# Reshaping an antibody against a Phocaeicola vulgatus protein

The starting design is an antibody Fv modelled against a metallo-beta-lactamase domain-containing protein from Phocaeicola vulgatus, possibly represented by just one domain.

Target: MHAILNTFKSGVGDCVFMRLIKDDATFSIMIDCGKYTPEINLFIKEKLHKHIDLLIVTHIDDDHINGVCEMLIAMPEITIGKIFYNCYQLLSGEGAF

Starting design: VH: QVQLQESGPGLVKPSETLSLTCTVSGFSVRGNLWSWIRQPPGKGLEWIGYIYNPDLQNFHSPLKSRVTISVDTSKNQFSLKLSSVTAADTAVYYCAKPPFVFARGRVNPAAIMYWGQGTLVTVSS VL: DIQMTQSPSSLSASVGDRVTITCRASENIYDFLAWYQQKQGKAPKLLLYAADVLADGVPSRFSGSGSGTDYTLTISSLQPEDFATYFCQHNFSNTRTFGQGTKLEIK

Backbone model:
Amino acid sequence: MHAILNTFKSGVGDCVFMRLIKDDATFSIMIDCGKYTPEINLFIKEKLHKHIDLLIVTHIDDDHINGVCEMLIAMPEITIGKIFYNCYQLLSGEGAF
Amino acid sequence: QVQLQESGPGLVKPSETLSLTCTVSGFSVRGNLWSWIRQPPGKGLEWIGYIYNPDLQNFHSPLKSRVTISVDTSKNQFSLKLSSVTAADTAVYYCAKPPFVFARGRVNPAAIMYWGQGTLVTVSS
Amino acid sequence: DIQMTQSPSSLSASVGDRVTITCRASENIYDFLAWYQQKQGKAPKLLLYAADVLADGVPSRFSGSGSGTDYTLTISSLQPEDFATYFCQHNFSNTRTFGQGTKLEIK
């Protein structure tokens, strides 16, 4: 198993992506995002195929969550497996935030 | 607790611009999604549009050419301008905040959880 | 824009009745549908989101069902405080259109 780490500069807080690859299986992780950019949009389309297995939002302040909110508004077709929100809440079924 | 309060003129002349402000308390206006909805007297709800920031906004197609929504972070307010009004624009106007909803493996800005009390704007000579 | 069609436009019912209201979307909205109750002179109140999830504080006599393009709001035993107008709204795409509403009146 190996991991690919992609960090995108956003000016306010970075957007971090990790892909865990074992054999022919890939598990994608997004950890926070300060600003959603065209570069990140293209990355999600081409490398993640509009799917994130685990979205982690460590804090609810702007430099961690703003780019996540922008992504969700700009790419409503994106699919997400699970959300770990505000350091201790796991969303795997239904919920609002 | 979140509170939304509409303010602005209750009477606007035809062909002029309707201008409303929503004052937000309990949340920062920055970093949240904000919406305007209207309801003509005795009729149904009409979604006008939403804004997150200047690059992420959308409007009901029939209104799009006449609508501007903007955010003022210094006053913690967001606003609606509707140009070239007619009697058909007479309505109760609501400001509102939807949450993000996670369901079925998707997350969308969705159901409106917080509504202002509404303000009637009459378009009349 | 996704069109939302509610049926019926008005309905008369008695306390204790089971009431159903339907909402049809012009295309698949993937269960991203909300239901609102509005009493005369008041702002709307959220009842359900995600087609079948009750909002906090909403009585269990309210329920939602459906998928794809066809959705239903059910009130299992109508109470006097349930006489109101009901609206559906989709929240799937970049628009947020409402159904035209269903007025529920006492018989």

None of these antibodies has been made or assayed; structures and binding effects alike are predictions. H: and L: mark the heavy and light chains, and unprefixed residues are the target's. Numbering is sequential along each chain.

CDR-H2 rests on a target helix, where H:Tyr52 hydrogen-bonds to Asn66. From CDR-H3, H:Phe100 covers neighbouring nonpolar residues, while the loop's backbone bonds to Ile80, Gly95 and Phe97. CDR-L2 lies beside Glu94. Each candidate modifies the best design so far, the incumbent, and is compared with it.

## 1. H:F100L and L:N94K

H:Phe100 contacts Cys69, Leu72, Ile73 and Phe97; L:Asn94, in CDR-L3, has no lasting partner. If these substitutions are introduced, the predicted verdict for binding is impairment. No reliable pose emerges. Leucine may fill the nonpolar patch less fully than a ring, though the lysine could also contribute. The incumbent stays.

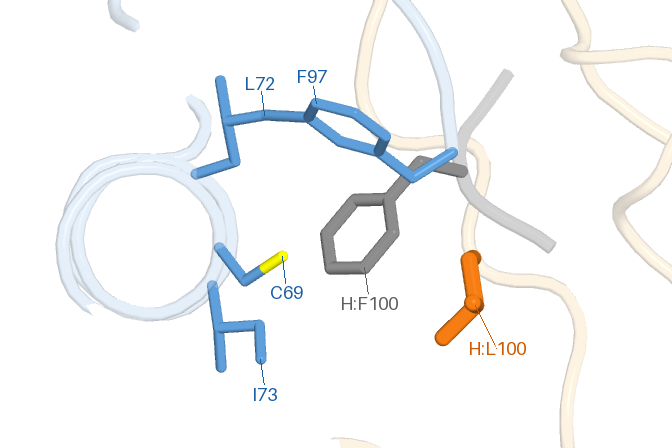
H:F100L, with the old side chain gray, the new one orange, and target residues Cys69, Leu72, Ile73 and Phe97 blue. In every panel, a dashed line is a polar contact in that particular model; the description keeps to bonds found in a majority of the models.

## 2. H:L56Y and H:G105N

H:Leu56, in CDR-H2, lies against Glu70, Ile73 and Ala74; H:Gly105, in CDR-H3, shares a backbone bond with Ile80. Given these substitutions, the model expects essentially unaltered binding, so neither is kept. Tyrosine reaches Tyr36, but the antibody shifts and loses its backbone bonds to Ile80 and Phe97. Gains and losses plausibly cancel.

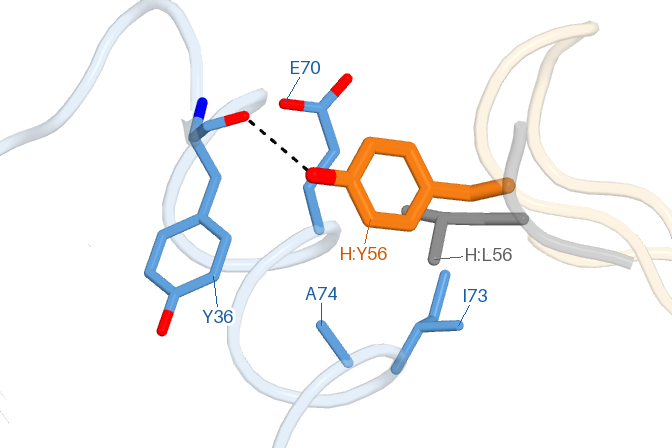
H:L56Y beside Tyr36, Glu70, Ile73 and Ala74.

## 3. H:Y52A and H:R106K

H:Tyr52 bonds to Asn66 and covers Cys69, Glu70 and Ile73. H:Arg106, in CDR-H3, touches Thr79 and bonds to the Glu77 backbone. There is reason to expect that this pair makes binding much weaker, and it is dropped. The placement is uncertain, but removing a well-packed ring seems likelier to hurt than exchanging two positive residues.

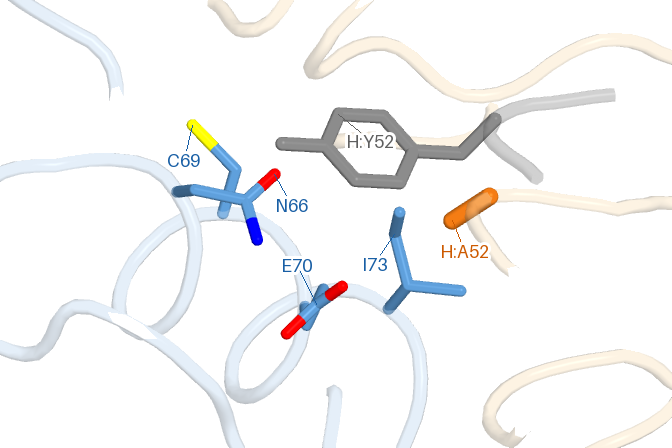
H:Y52A beside Asn66, Cys69, Glu70 and Ile73.

## 4. H:G31A and H:L33F

In CDR-H1, H:Gly31 makes no consistent contact and H:Leu33 touches Ile73. If both are enlarged, the predicted verdict is severe impairment, leaving the incumbent in place. Without a dependable pose, crowding or a strained loop is only a guess.

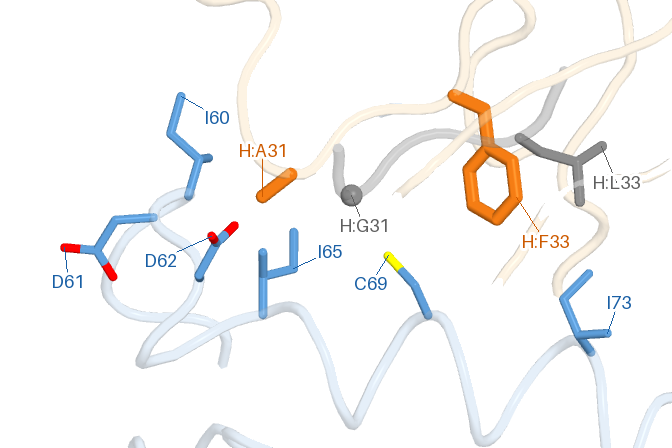
H:L33F and H:G31A near Asp62, Ile65, Cys69 and Ile73.

## 5. H:P99E and H:G105N

Within CDR-H3, H:Pro99 rests on Ala96 and H:Gly105 bonds to Ile80. Given these substitutions, the model expects improved binding, and this candidate becomes the incumbent. H:Glu99 lies against Phe97, while H:Asn105 keeps the backbone bond and adds a second bond to the Ile80 backbone. That may secure the loop, although the same asparagine hardly engages in candidate 2, so context appears to matter.

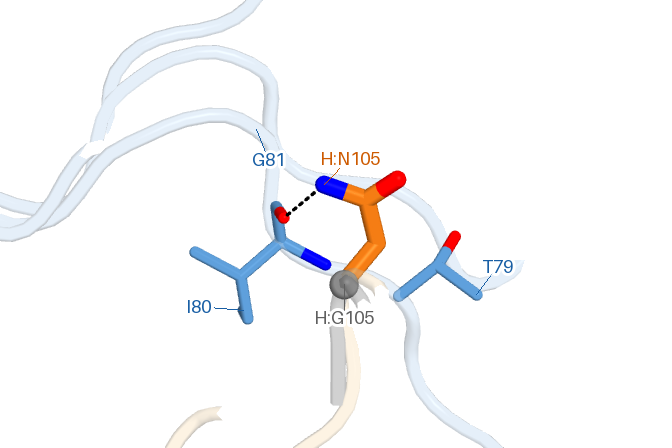
H:G105N beside Thr79, Ile80 and Gly81.

## 6. H:Y52F and H:R106E

H:Tyr52 still bonds to Asn66, and H:Arg106 touches Thr79. There is reason to expect much weaker binding from this pair, which is discarded. No trustworthy pose results. Phenylalanine lacks the hydrogen-bonding hydroxyl, and glutamate may be repelled by Glu77; either could be responsible.

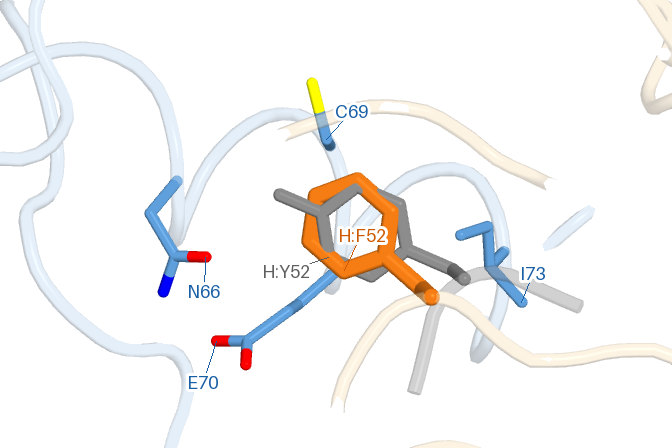
H:Y52F beside Asn66, Cys69, Glu70 and Ile73.

## 7. H:F102W and H:R106K

H:Phe102, in CDR-H3, nestles among Ile80, Ile83, Leu91, Ser92 and Gly93, while H:Arg106 meets Thr79. If these substitutions are introduced, the computed verdict is impairment, and neither survives. Tryptophan gains a bond to the Gly93 backbone but leaves both isoleucines. Lysine finds no stable partner, and H:Asn105 loses its extra bond. The larger ring may fit this site poorly.

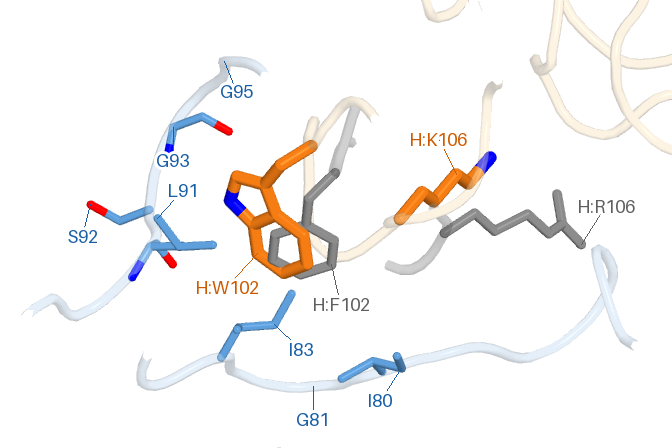
H:F102W and H:R106K near Ile80, Ile83, Leu91 and Gly93.

## 8. H:N105L and L:V53K

H:Asn105 bonds twice to Ile80, and L:Val53, in CDR-L2, touches Glu94. Given this pair, the model expects little change in binding, so the incumbent remains. Leucine keeps the backbone bond and trades the other for contact with Thr79. Lysine forms a salt bridge with Glu94, but H:Phe102 leaves Leu91 and Ser92, perhaps offsetting the gain.

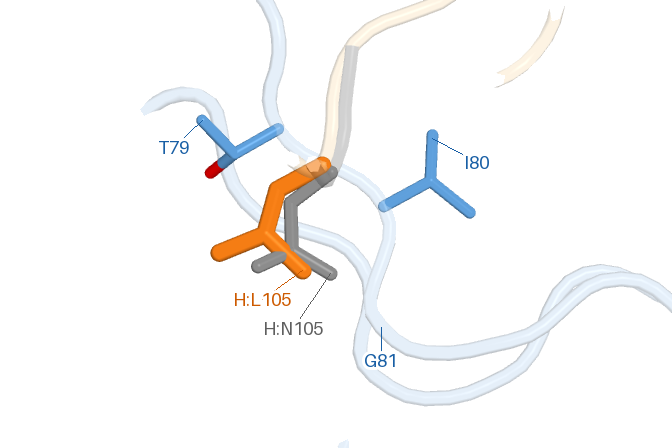
H:N105L beside Thr79, Ile80 and Gly81.

## 9. H:L56Y and L:V53N

H:Leu56 covers Glu70, Ile73 and Ala74, and L:Val53 meets Glu94. There is reason to expect that these substitutions make binding stronger, and both are carried forward. Tyrosine lies on Glu70 and Ile73, asparagine only grazes Glu94, and H:Asp55 gains a salt bridge with Lys35. A broad ring on the helix and a polar neighbour for Glu94 could each help, but their effects cannot be separated.

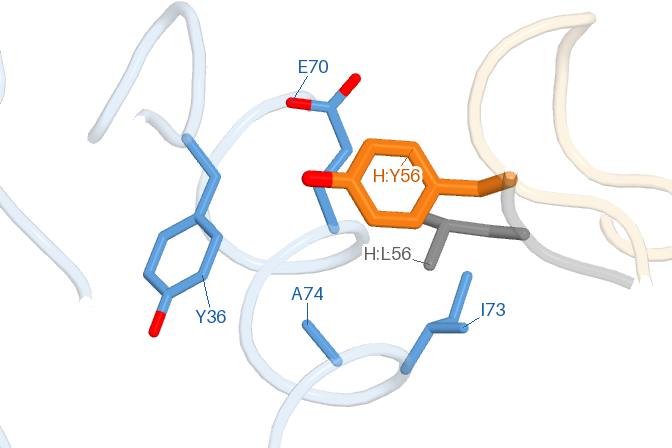
H:L56Y beside Tyr36, Glu70, Ile73 and Ala74.

## 10. H:F100G and H:N105D

H:Phe100 fills the patch around Leu72 and Phe97; H:Asn105 now bonds to the backbones of Ile80 and Gly81. If both are replaced, the predicted verdict is severe impairment, and the incumbent holds. The pose is unresolved. Glycine removes the ring and may loosen the loop, while aspartate cannot donate a side-chain hydrogen bond as asparagine does.

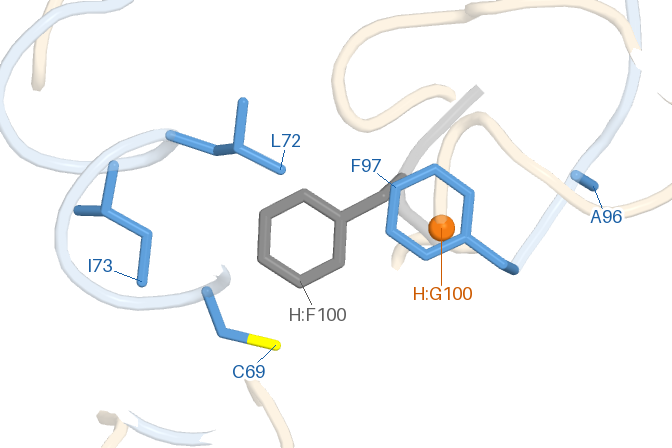
H:F100G laid onto the earlier design's pose, near Cys69, Leu72, Ile73 and Phe97.

## 11. H:Y52Q and H:F102Y

H:Tyr52 grips the helix at Asn66, and H:Phe102 contacts Ile80, Ile83 and Leu91. Given these substitutions, the model expects greatly diminished binding, so neither is retained. No convincing arrangement appears. Glutamine lacks a flat aromatic face, and the new hydroxyl at H:102 may be costly among nonpolar side chains.

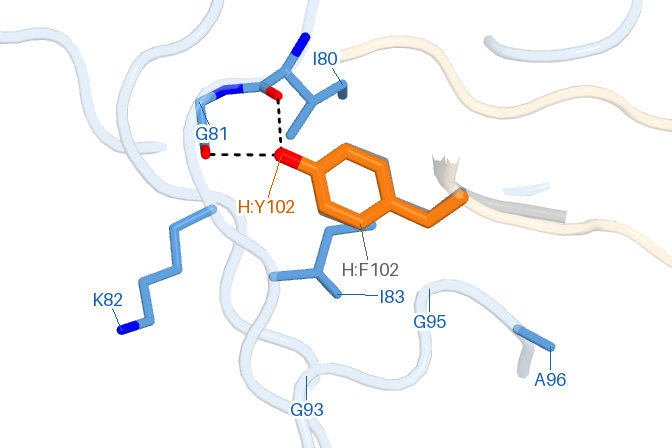
H:F102Y near Ile80, Ile83, Gly93 and Gly95.

## 12. H:R30Y and H:P109T

H:Arg30, in CDR-H1, forms a salt bridge with Asp62; H:Pro109, in CDR-H3, has no regular contact. There is reason to expect weaker binding, and the pair is set aside. Tyrosine touches and hydrogen-bonds to Asp62, and threonine reaches Leu72. These contacts may not repay the loss of a charge pair or of proline's rigidity.

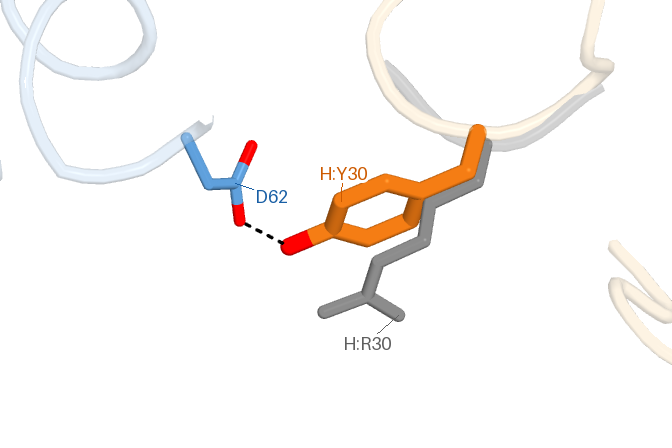
H:R30Y beside Asp62.

## 13. H:F100S and L:F32V

H:Phe100 spans Cys69, Leu72, Ile73 and Phe97, while L:Phe32, in CDR-L1, touches Pro76. If these substitutions are introduced, the modelled verdict is impairment, so the incumbent stays. Serine bonds to the Phe97 backbone and valine meets Pro76 and Glu77, but the antibody moves, and H:Phe102 loses Ile80, Leu91 and its Gly95 bond. The missing H:100 ring probably helps position the whole loop.

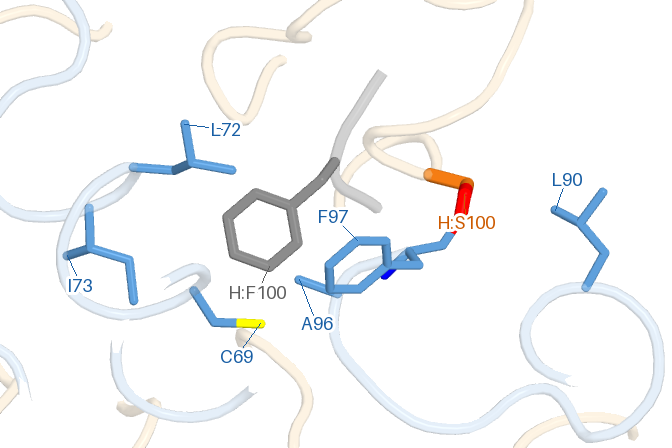
H:F100S near Cys69, Leu72, Ile73 and Phe97.

## 14. H:Y50K and H:Y56V

Both CDR-H2 tyrosines touch Ile73, and H:Tyr56 also meets Glu70. Given this pair, the model expects sharply diminished binding, and it is rejected. Lysine scarcely reaches Ile73, whereas valine retains both partners. Removing two rings and placing a charge near Ile73 may leave the helix poorly covered.

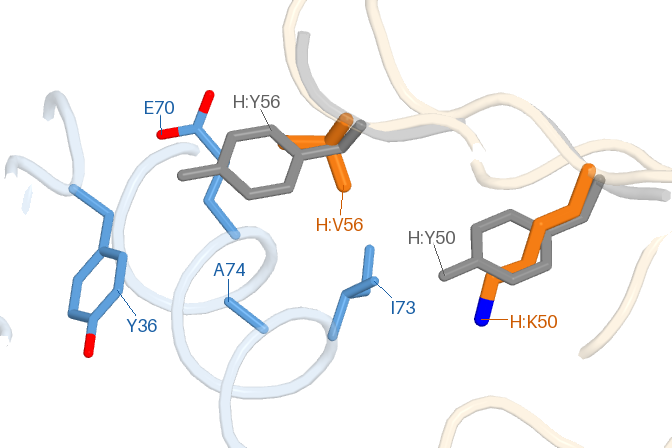
H:Y56V and H:Y50K near Tyr36, Glu70, Ile73 and Ala74.

## 15. H:Y56V and L:F32H

H:Tyr56 lies on Glu70 and Ile73, and L:Phe32 on Pro76. There is reason to expect much weaker binding, so neither substitution is kept. Valine again touches both helix residues, while histidine only brushes Pro76. The contacts hardly explain so large a loss. Two poor candidates sharing H:Y56V cast suspicion on the short, branched valine, without isolating it.

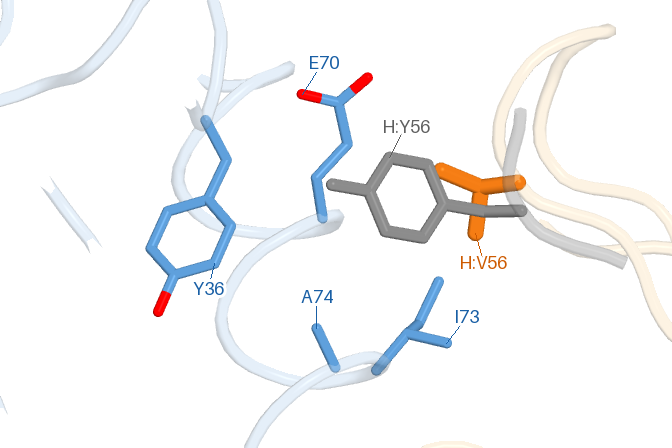
H:Y56V beside Tyr36, Glu70, Ile73 and Ala74.

## 16. H:Q57A and H:P98L

Neither H:Gln57 in CDR-H2 nor H:Pro98 in CDR-H3 consistently touches the target. If both are replaced, the predicted verdict is improvement, giving a new incumbent. The new residues make no steady contact either, and the salt bridge from H:Asp55 to Lys35 disappears. Contacts do not explain this gain; altered loop shape or flexibility is one possibility.

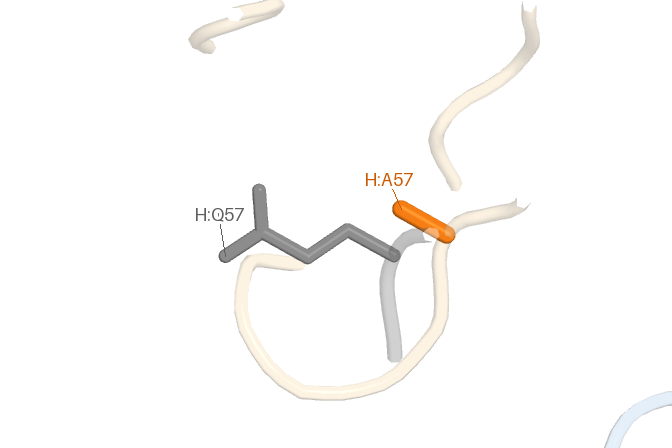
H:Q57A, with no target residue near enough to draw.

## 17. H:R30K and H:Y52S

H:Arg30 pairs with Asp62, and H:Tyr52 engages Asn66, Cys69, Glu70 and Ile73. Given these substitutions, the model expects greatly diminished binding, and the incumbent stands. Lysine preserves the salt bridge, but serine retains only a glancing contact with Ile73. This points to the lost tyrosine as the likelier cause.

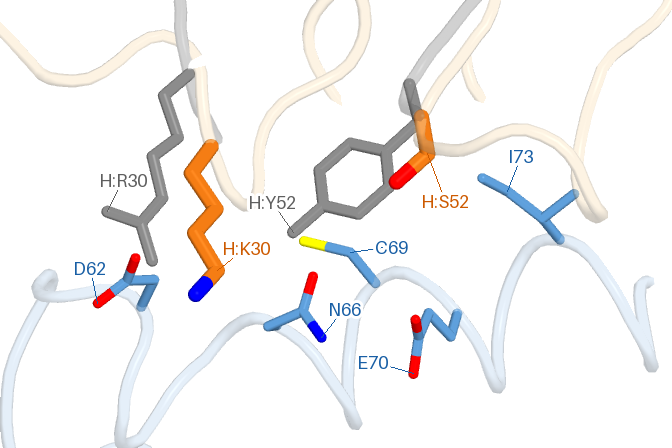
H:Y52S and H:R30K near Asp62, Asn66, Cys69, Glu70 and Ile73.

## 18. H:Y52V and L:Y49M

H:Tyr52 holds the same helix residues, while framework residue L:Tyr49 covers Gly95 and Ala96. There is reason to expect that this pair makes binding much weaker, and it is not adopted. Valine merely skims the helix without bonding to Asn66, methionine keeps only Ala96, and H:Arg106 leaves Thr79. Valine seems to lack both the reach and the polar tip that suit H:52.

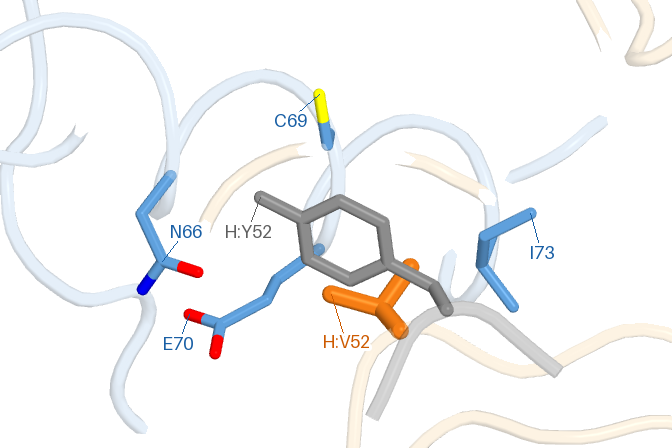
H:Y52V beside Asn66, Cys69, Glu70 and Ile73.

## The resulting design and its lessons

Candidate 16 is the best overall, with a confidently modelled interface and much better predicted binding than the start. It carries H:L56Y, H:Q57A, H:P98L, H:P99E, H:G105N and L:V53N.

Final design: VH: QVQLQESGPGLVKPSETLSLTCTVSGFSVRGNLWSWIRQPPGKGLEWIGYIYNPDYANFHSPLKSRVTISVDTSKNQFSLKLSSVTAADTAVYYCAKLEFVFARNRVNPAAIMYWGQGTLVTVSS VL: DIQMTQSPSSLSASVGDRVTITCRASENIYDFLAWYQQKQGKAPKLLLYAADNLADGVPSRFSGSGSGTDYTLTISSLQPEDFATYFCQHNFSNTRTFGQGTKLEIK

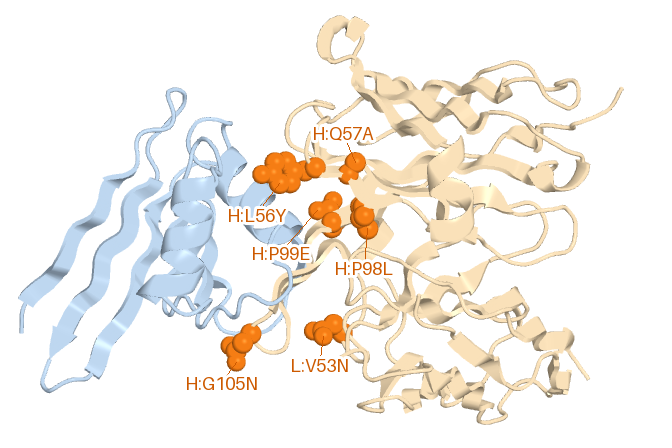
The final complex, with the target pale blue, the binder pale orange and side chains that differ from the start as orange spheres.

Because substitutions come in pairs, preferences at single positions remain inferences. On the helix around Ile73, the predictions favor aromatic cover: tyrosine at H:52, supplying a ring and a bond to Asn66, phenylalanine at H:100, and tyrosine at H:56. Every candidate replacing H:Tyr52 or H:Phe100 fares worse.

Elsewhere they favor phenylalanine at H:102 against Ile80 and Ile83, and a CDR-H3 that keeps its backbone bonds to Ile80, Gly95 and Phe97. Asparagine at H:105 suits this loop alongside glutamate at H:99, though leucine appears tolerated at H:105. A positive residue at H:30 complements Asp62, and a polar one at L:53 suits Glu94, to which the final asparagine hydrogen-bonds.

The predictions argue against shrinking the aromatic anchors, enlarging H:Phe102, adding bulk at H:31 and H:33 together, and putting a charge at H:50 beside Ile73.